# Fitting a nanobody to a helical patch on an HPt domain

How does a binder cover a surface where oily side chains lie among charged ones? Burying hydrocarbon is usually rewarding, but stripping water from a carboxylate is costly unless another partner replaces it. The target, an HPt domain-containing protein from Halobacteriovorax, poses this problem on a mostly helical patch of aromatic, aliphatic and acidic residues. All structures and binding effects described here, however plausible, are computed and have not been measured.

Target sequence: MLSFDKEKLNGYFSDETEILCELIDDFFSELPSMLAPIKDSIEKADMGGLQISAHTLKGAVSNFFPPDCVEHSYELEKIGKSGVFDLNLASEHYQKLEAALQILEGELKEFSKELSG

Starting nanobody: QVQLQESGGGLVQPGGSLRLSCAASGSISGIKDMGWYRQAPGKQREPVAISEFGGKTKYAEPVKGRFTISRDNAQNKVYLQMNSLKPEDTAVYYCWLERFLGPSESWGQGTQVTVSS

The two are predicted to dock like this:
Amino acid sequence: MLSFDKEKLNGYFSDETEILCELIDDFFSELPSMLAPIKDSIEKADMGGLQISAHTLKGAVSNFFPPDCVEHSYELEKIGKSGVFDLNLASEHYQKLEAALQILEGELKEFSKELSG
Amino acid sequence: QVQLQESGGGLVQPGGSLRLSCAASGSISGIKDMGWYRQAPGKQREPVAISEFGGKTKYAEPVKGRFTISRDNAQNKVYLQMNSLKPEDTAVYYCWLERFLGPSESWGQGTQVTVSS
Repeated sequence: MLSFDKEKLNGYFSDETEILCELIDDFFSELPSMLAPIKDSIEKADMGGLQISAHTLKGAVSNFFPPDCVEHSYELEKIGKSGVFDLNLASEHYQKLEAALQILEGELKEFSKELSG
Repeated sequence: QVQLQESGGGLVQPGGSLRLSCAASGSISGIKDMGWYRQAPGKQREPVAISEFGGKTKYAEPVKGRFTISRDNAQNKVYLQMNSLKPEDTAVYYCWLERFLGPSESWGQGTQVTVSS
């Protein structure tokens, strides 16, 4: 089963396949710069920075309707908003988010090839 | 950085027409929505017309039936046809866009529209 909702993705972008393919490429190109501040905020117990950076990644990845990526980035955002630092919980969601994003990258890049072919 | 450049403003008599144009340039991950806001002296900036991704358009109530937004996605341009202009339409008109990724909004520097006899 795919890690993103293919029906919603196709419905939202419809026949704008070139735009979707460019968005997939751009997102994964920029992903390291969106993940770095999340990791840095956890390491420094910067709850405001965690909230802002997790919110940013959640918004960007939501374009692809990926439930797990959205959930883990949302949990990180909530931890940051709470102002209560829980290293174990934040680290757990960050690790799951990284793993989910790796799966999503493979799946979306394969889907992008199908759209271009 | 995205740069927005408006053109087409000016002085016009009541009942007249103007066509505003806006070109987006620079490096972005993809343009989602484009549109126009306006700000009259002493008032807050308010939305006028929005061209959403996928072709849906939204208009502020005072301009419905008089203004028409259109969009050229290939050239990243948006236009506002303003007919039956009234003195109440006098404002600085700002081009606006929202992107799929990164900082979501960008604004032009504005173009003056003055409706006066």

Numbering is sequential along each chain and follows no antibody scheme. At the start, the nanobody meets the target through F53 in CDR2 and F100 and L101 in CDR3. Every substitution is in the nanobody, and target residues are labelled as such.

## Variant 1: F100L

Problem. F100 rests against target Y12, F13, L23 and N63, and its backbone hydrogen-bonds to that asparagine. What happens when leucine replaces it?

Solution. Predicted affinity falls sharply, and the model finds no reliable placement for the nanobody. Leucine is hydrophobic too, so the size or flat shape of the ring probably matters. The starting design stays.

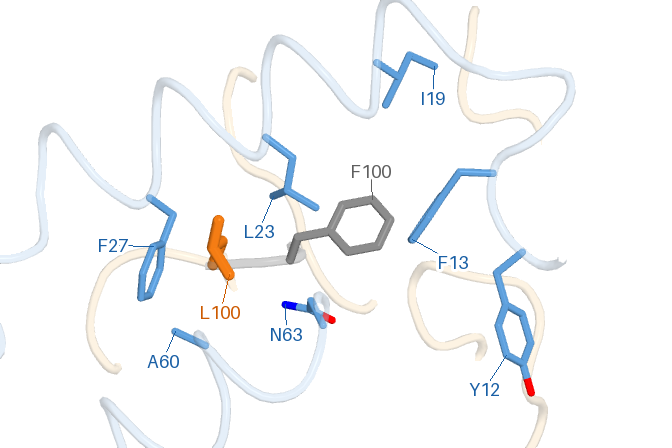
F100L is shown with the old side chain in gray, the new one in orange, and target residues including Y12, F13, L23 and N63 in blue. Throughout, dashed lines are the polar contacts of just the one model drawn; a bond that most other predictions lack is treated as absent in the text.

## Variant 2: G30L

Problem. G30, in CDR1, makes no lasting contact with the target. How does a leucine here affect the prediction?

Solution. The variant is expected to be a stronger binder and becomes the best design so far. L30 lies against target E22, L23 and D26. It probably extends the buried surface over the target leucine and the carbon portions of the two acids.

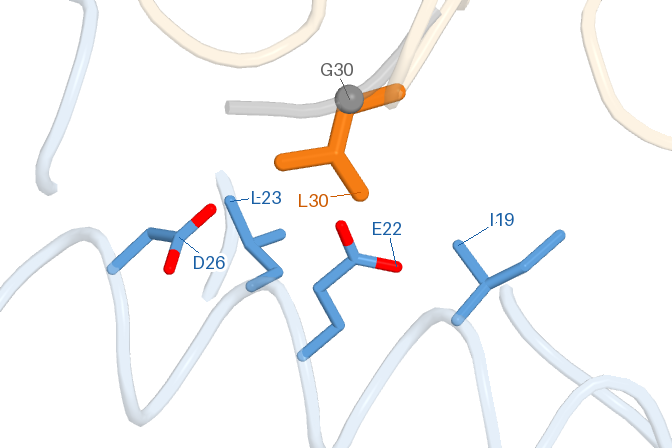
G30L is shown beside target I19, E22, L23 and D26.

## Variant 3: S29Y and L30G

Problem. In CDR1, S29 grazes target E22, while L30 contacts target E22, L23 and D26. What follows from moving the bulk one position along, with tyrosine at 29 and glycine at 30?

Solution. The pair comes out far behind in the prediction, so S29 and L30 remain. Glycine gives up the leucine's contacts, and Y29 still only skims target E22. The ring apparently cannot stand in for the leucine, though it may also carry a cost of its own.

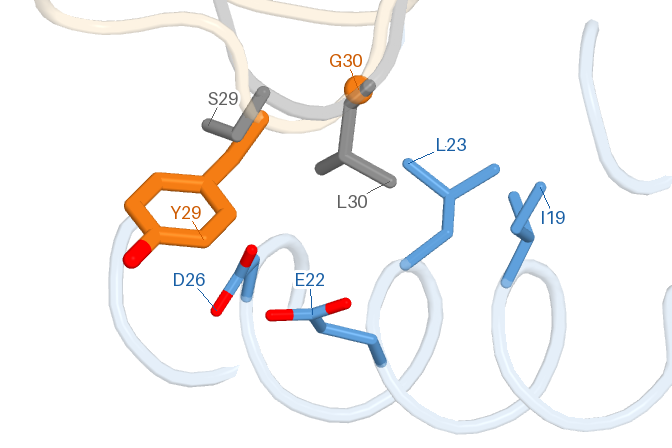
S29Y and L30G appear with target I19, E22, L23 and D26.

## Variant 4: P103L

Problem. P103 sits in CDR3 without any persistent target contact. What does leucine do here?

Solution. The substitution is computed to be unfavorable and is dropped. L103 makes no regular contact either, but the hydrogen bond from the F100 backbone to target N63 disappears. Proline restricts backbone motion, so it may help hold the loop in shape.

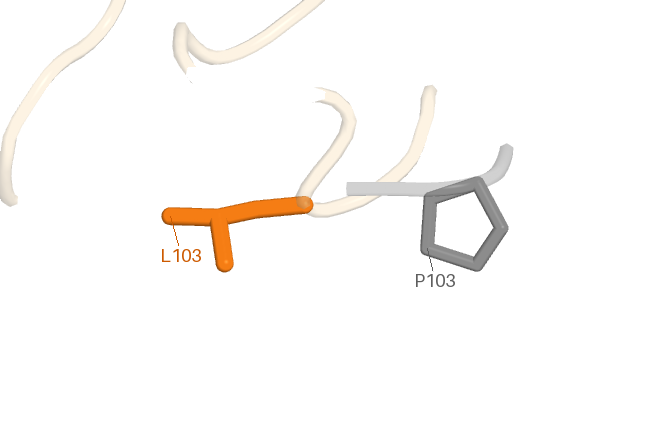
P103L is shown with the old binder laid onto the new pose and no target residue near enough to draw.

## Variant 5: S29G and F100Y

Problem. S29 brushes target E22, and F100 sits among target Y12, F13, L23 and N63. How does the design fare when the first loses its side chain and the second gains a hydroxyl?

Solution. It is expected to be a much weaker binder and is set aside. No dependable pose emerges. A looser CDR1 or a poorly accommodated hydroxyl could be responsible, and this variant cannot separate them.

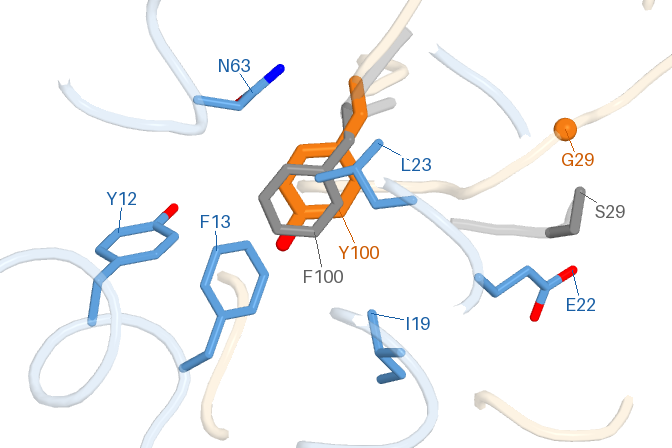
S29G and F100Y are drawn with target Y12, F13, I19, E22, L23 and N63.

## Variant 6: F53I and L101Y

Problem. F53 covers target Y12, F13, E16 and I19, and L101 covers target L23, D26, F27 and A60. What if the aromatic position turns aliphatic and the aliphatic one aromatic?

Solution. Predicted affinity falls, and neither substitution is kept. I53 loses target E16 but holds its other partners, while Y101 retains only target A60. Elsewhere, the nanobody's K32 and E52 settle against target Y12, and its D33 hydrogen-bonds to that tyrosine. Lost packing at 101 is a plausible cause, but I53 may contribute.

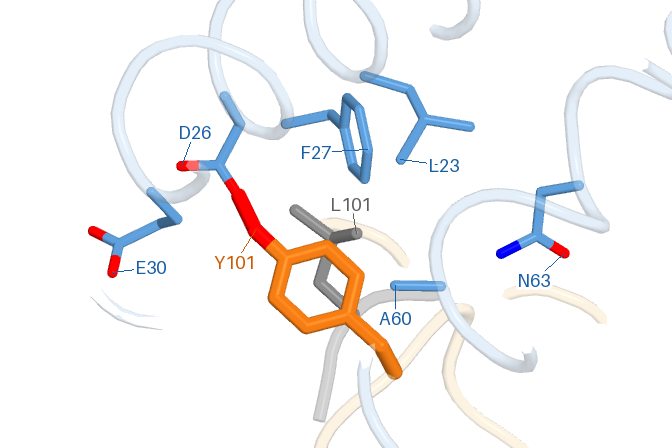
L101Y is shown among target L23, D26, F27, E30, A60 and N63.

## Variant 7: F100I and L101W

Problem. F100 touches target Y12, F13, L23 and N63, next to L101 on target L23, D26, F27 and A60. What comes of shrinking the first and enlarging the second?

Solution. The combination is predicted to diminish binding greatly and is discarded. The model cannot place this nanobody with confidence. Both residues remain hydrophobic, which suggests that shape matters at one or both positions.

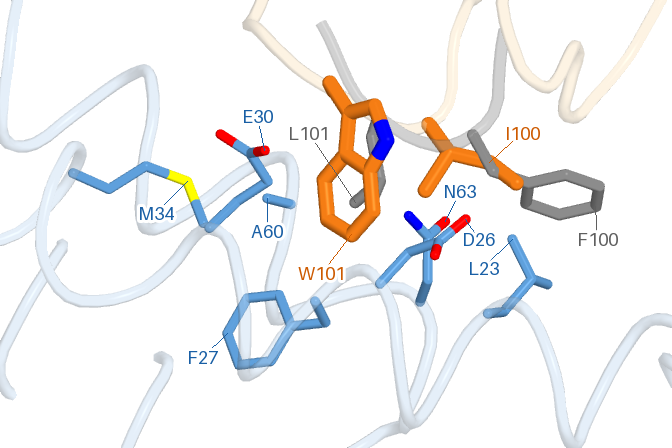
F100I and L101W appear with target residues including L23, D26, F27, A60 and N63.

## Variant 8: F53N

Problem. The F53 ring lies against target Y12, F13, E16 and I19. How does a small polar amide compare?

Solution. Asparagine comes out behind in the prediction, so F53 stays. N53 packs only against target Y12, although both it and the nanobody's G54 backbone form hydrogen bonds to target E16. These bonds seem not to repay the lost hydrophobic contact, perhaps because water already serves the glutamate well.

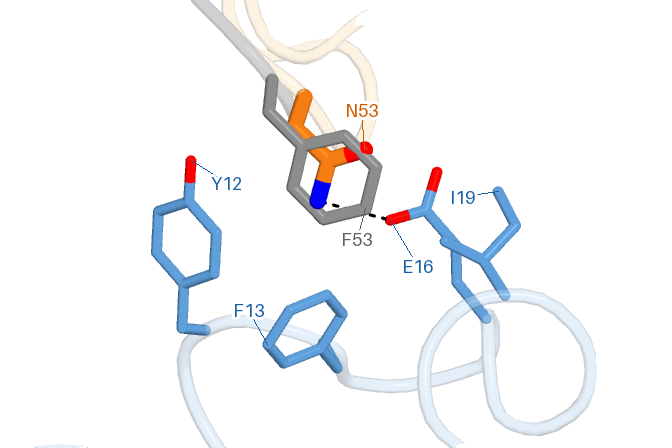
F53N is drawn beside target Y12, F13, E16 and I19.

## Variant 9: F100L

Problem. F100 still contacts target Y12, F13, L23 and N63. What does leucine do at this position with L30 present in CDR1?

Solution. The substitution is again computed to be strongly unfavorable, with no trustworthy pose, and is not adopted. The added CDR1 contact evidently does not make the ring dispensable.

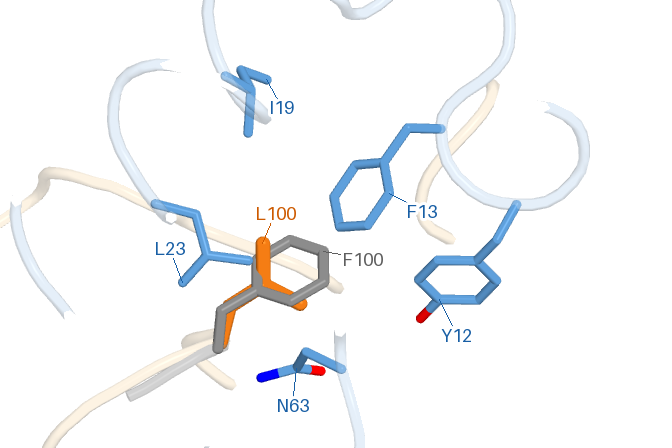
F100L is shown with target Y12, F13, I19, L23 and N63.

## Variant 10: K32L

Problem. K32, in CDR1, makes only glancing contact with target Y12 and N63. What is the effect of an uncharged, branched side chain?

Solution. Predicted affinity falls steeply, and K32 is retained. The variant has no well-defined pose, and the lysine's faint contacts do not explain so large an effect. Its charge may complement the acidic site or support the neighboring loops.

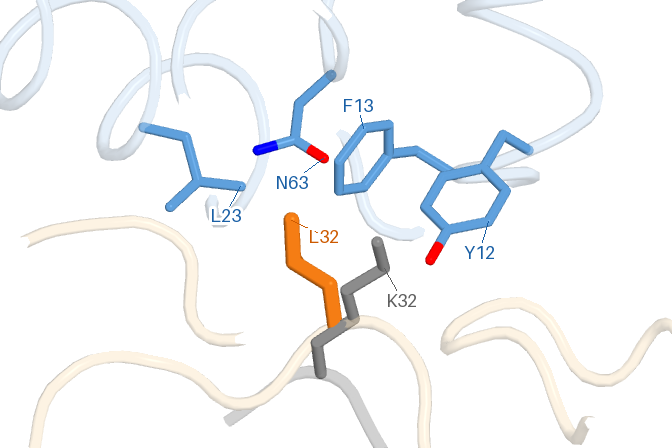
K32L appears near target Y12, F13, L23 and N63.

## Variant 11: L101D

Problem. L101 nestles against target L23, D26, F27 and A60. How does aspartate, similarly branched but negatively charged, fare?

Solution. This variant is expected to be a far weaker binder, and L101 stays. No convincing complex is modelled. A carboxylate here would probably lose water among nonpolar groups while being repelled by target D26.

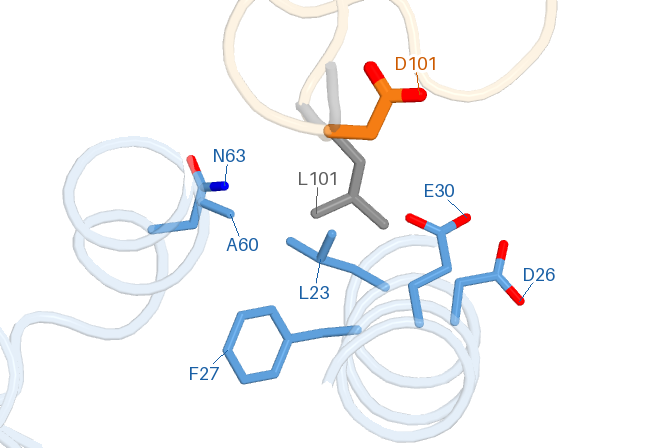
L101D is laid onto the earlier design's pose, with target L23, D26, F27, E30, A60 and N63.

## Variant 12: F100D

Problem. F100 packs against target Y12, F13, L23 and N63, two of which have side chains that can donate hydrogen bonds. What happens with aspartate, an acceptor?

Solution. The prediction puts it far behind, without a settled pose, and it is rejected. Aspartate likely leaves much of the ring's space empty and brings charge into largely nonpolar surroundings.

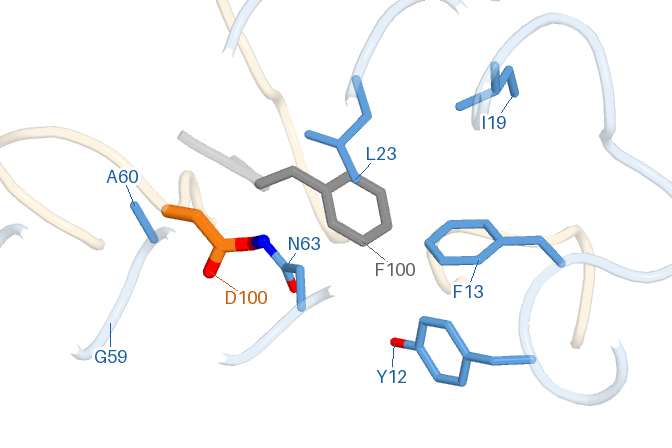
F100D is drawn with target residues including Y12, F13, L23 and N63.

## Variant 13: F53R and L101Q

Problem. F53 contacts target Y12, F13, E16 and I19, and L101 contacts target L23, D26, F27 and A60. Each set includes an acid, so what do arginine and glutamine do here?

Solution. Together they are predicted to diminish binding severely, and neither is carried forward. The placement is too uncertain to assign contacts. Removing two hydrophobic side chains probably costs more than any polar pairing returns, though their separate shares are unknown.

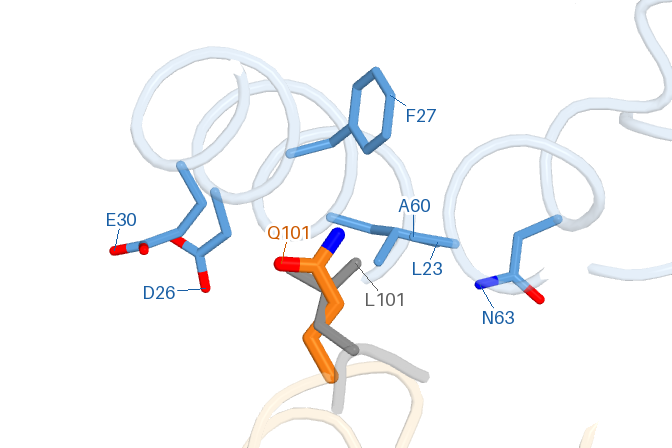
L101Q is shown among target L23, D26, F27, E30, A60 and N63.

## Variant 14: F100Y

Problem. The F100 ring is bordered by target Y12, F13, L23 and N63. What does adding a hydroxyl do when S29 is left alone?

Solution. Tyrosine is computed to be highly unfavorable and yields no reliable pose, so F100 remains. This substitution alone could therefore account for variant 5. The site may lack either room or a hydrogen-bond partner at the ring's tip.

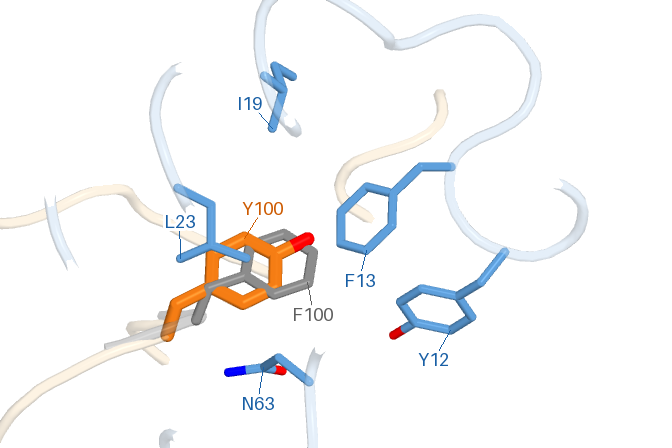
F100Y appears with target Y12, F13, I19, L23 and N63.

## Variant 15: S29R and F53T

Problem. S29 just reaches target E22, while F53 lies on target Y12, F13, E16 and I19. What results from a long cation at 29 and a small, branched alcohol at 53?

Solution. Predicted affinity rises, making this the best design so far. R29 forms salt bridges with target E22 and D26. T53 gives up target F13 but still packs against target Y12, E16 and I19, and its backbone hydrogen-bonds to the tyrosine. The nanobody's K32 now rests on target Y12, bonds to it through the backbone, and also hydrogen-bonds to target N63.

Arginine plausibly supplies charge complementarity, while threonine preserves more packing than asparagine does and may let the loops settle closer. Neither substitution is tested alone, so neither can claim the gain.

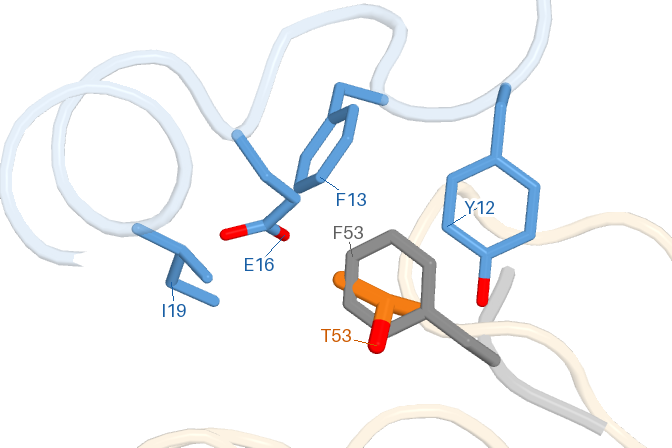
F53T is drawn beside target Y12, F13, E16 and I19.

## Variant 16: D33Y

Problem. D33, in CDR1, hydrogen-bonds to target Y12. How does a tyrosine in its place compare?

Solution. It comes out behind in the prediction, and D33 is kept. Y33 finds no stable contact. The nanobody's E52 gains a hydrogen bond to target Y12, but its K32 and T53 lose their backbone bonds to that residue, and T53 also leaves target E16. The larger side chain seems to disturb the network around the target tyrosine.

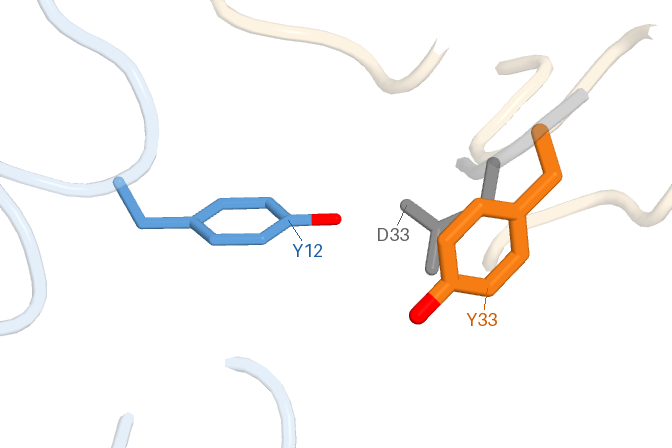
D33Y is shown next to target Y12.

## The resulting design

The best design overall is variant 15, carrying S29R, G30L and F53T. It is expected to be a much stronger binder than the starting nanobody, although the modelled interface is only moderately confident.

Final nanobody: QVQLQESGGGLVQPGGSLRLSCAASGSIRLIKDMGWYRQAPGKQREPVAISETGGKTKYAEPVKGRFTISRDNAQNKVYLQMNSLKPEDTAVYYCWLERFLGPSESWGQGTQVTVSS

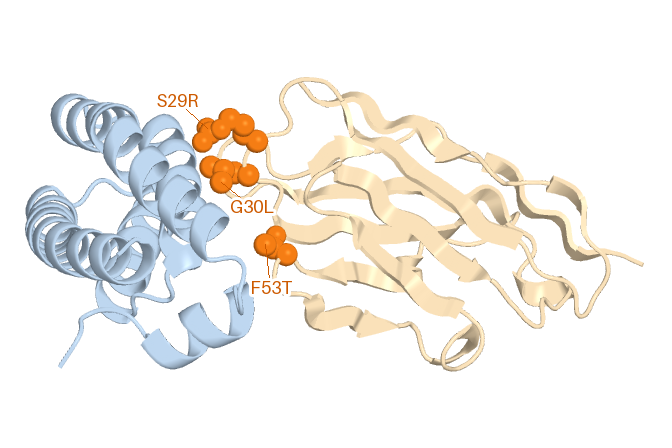
The whole final complex shows the target in pale blue, the nanobody in pale orange, and the side chains that differ from the start as orange spheres.

## What this target wants from a binder

The predictions favor a hydrophobic core supplied by CDR3, with phenylalanine at 100 against target Y12, F13, L23 and N63, and leucine at 101 against target L23, D26, F27 and A60. Leucine at 30 extends this packing from CDR1.

Around that core, they favor arginine at 29, facing target E22 and D26, in combination with threonine at 53. Lysine at 32 and aspartate at 33 are worth preserving, as both join the modelled hydrogen-bond network around target Y12. So is proline at 103, which may support CDR3 indirectly.

The predictions argue against leucine or tyrosine at 100, negative charge at 100 or 101, and asparagine at 53. Aromatic residues and glutamine at 101 also fare poorly, though they are tested only alongside other substitutions. Overall, they favor keeping the core's shape intact while adding packing and complementary polar contacts at its edge.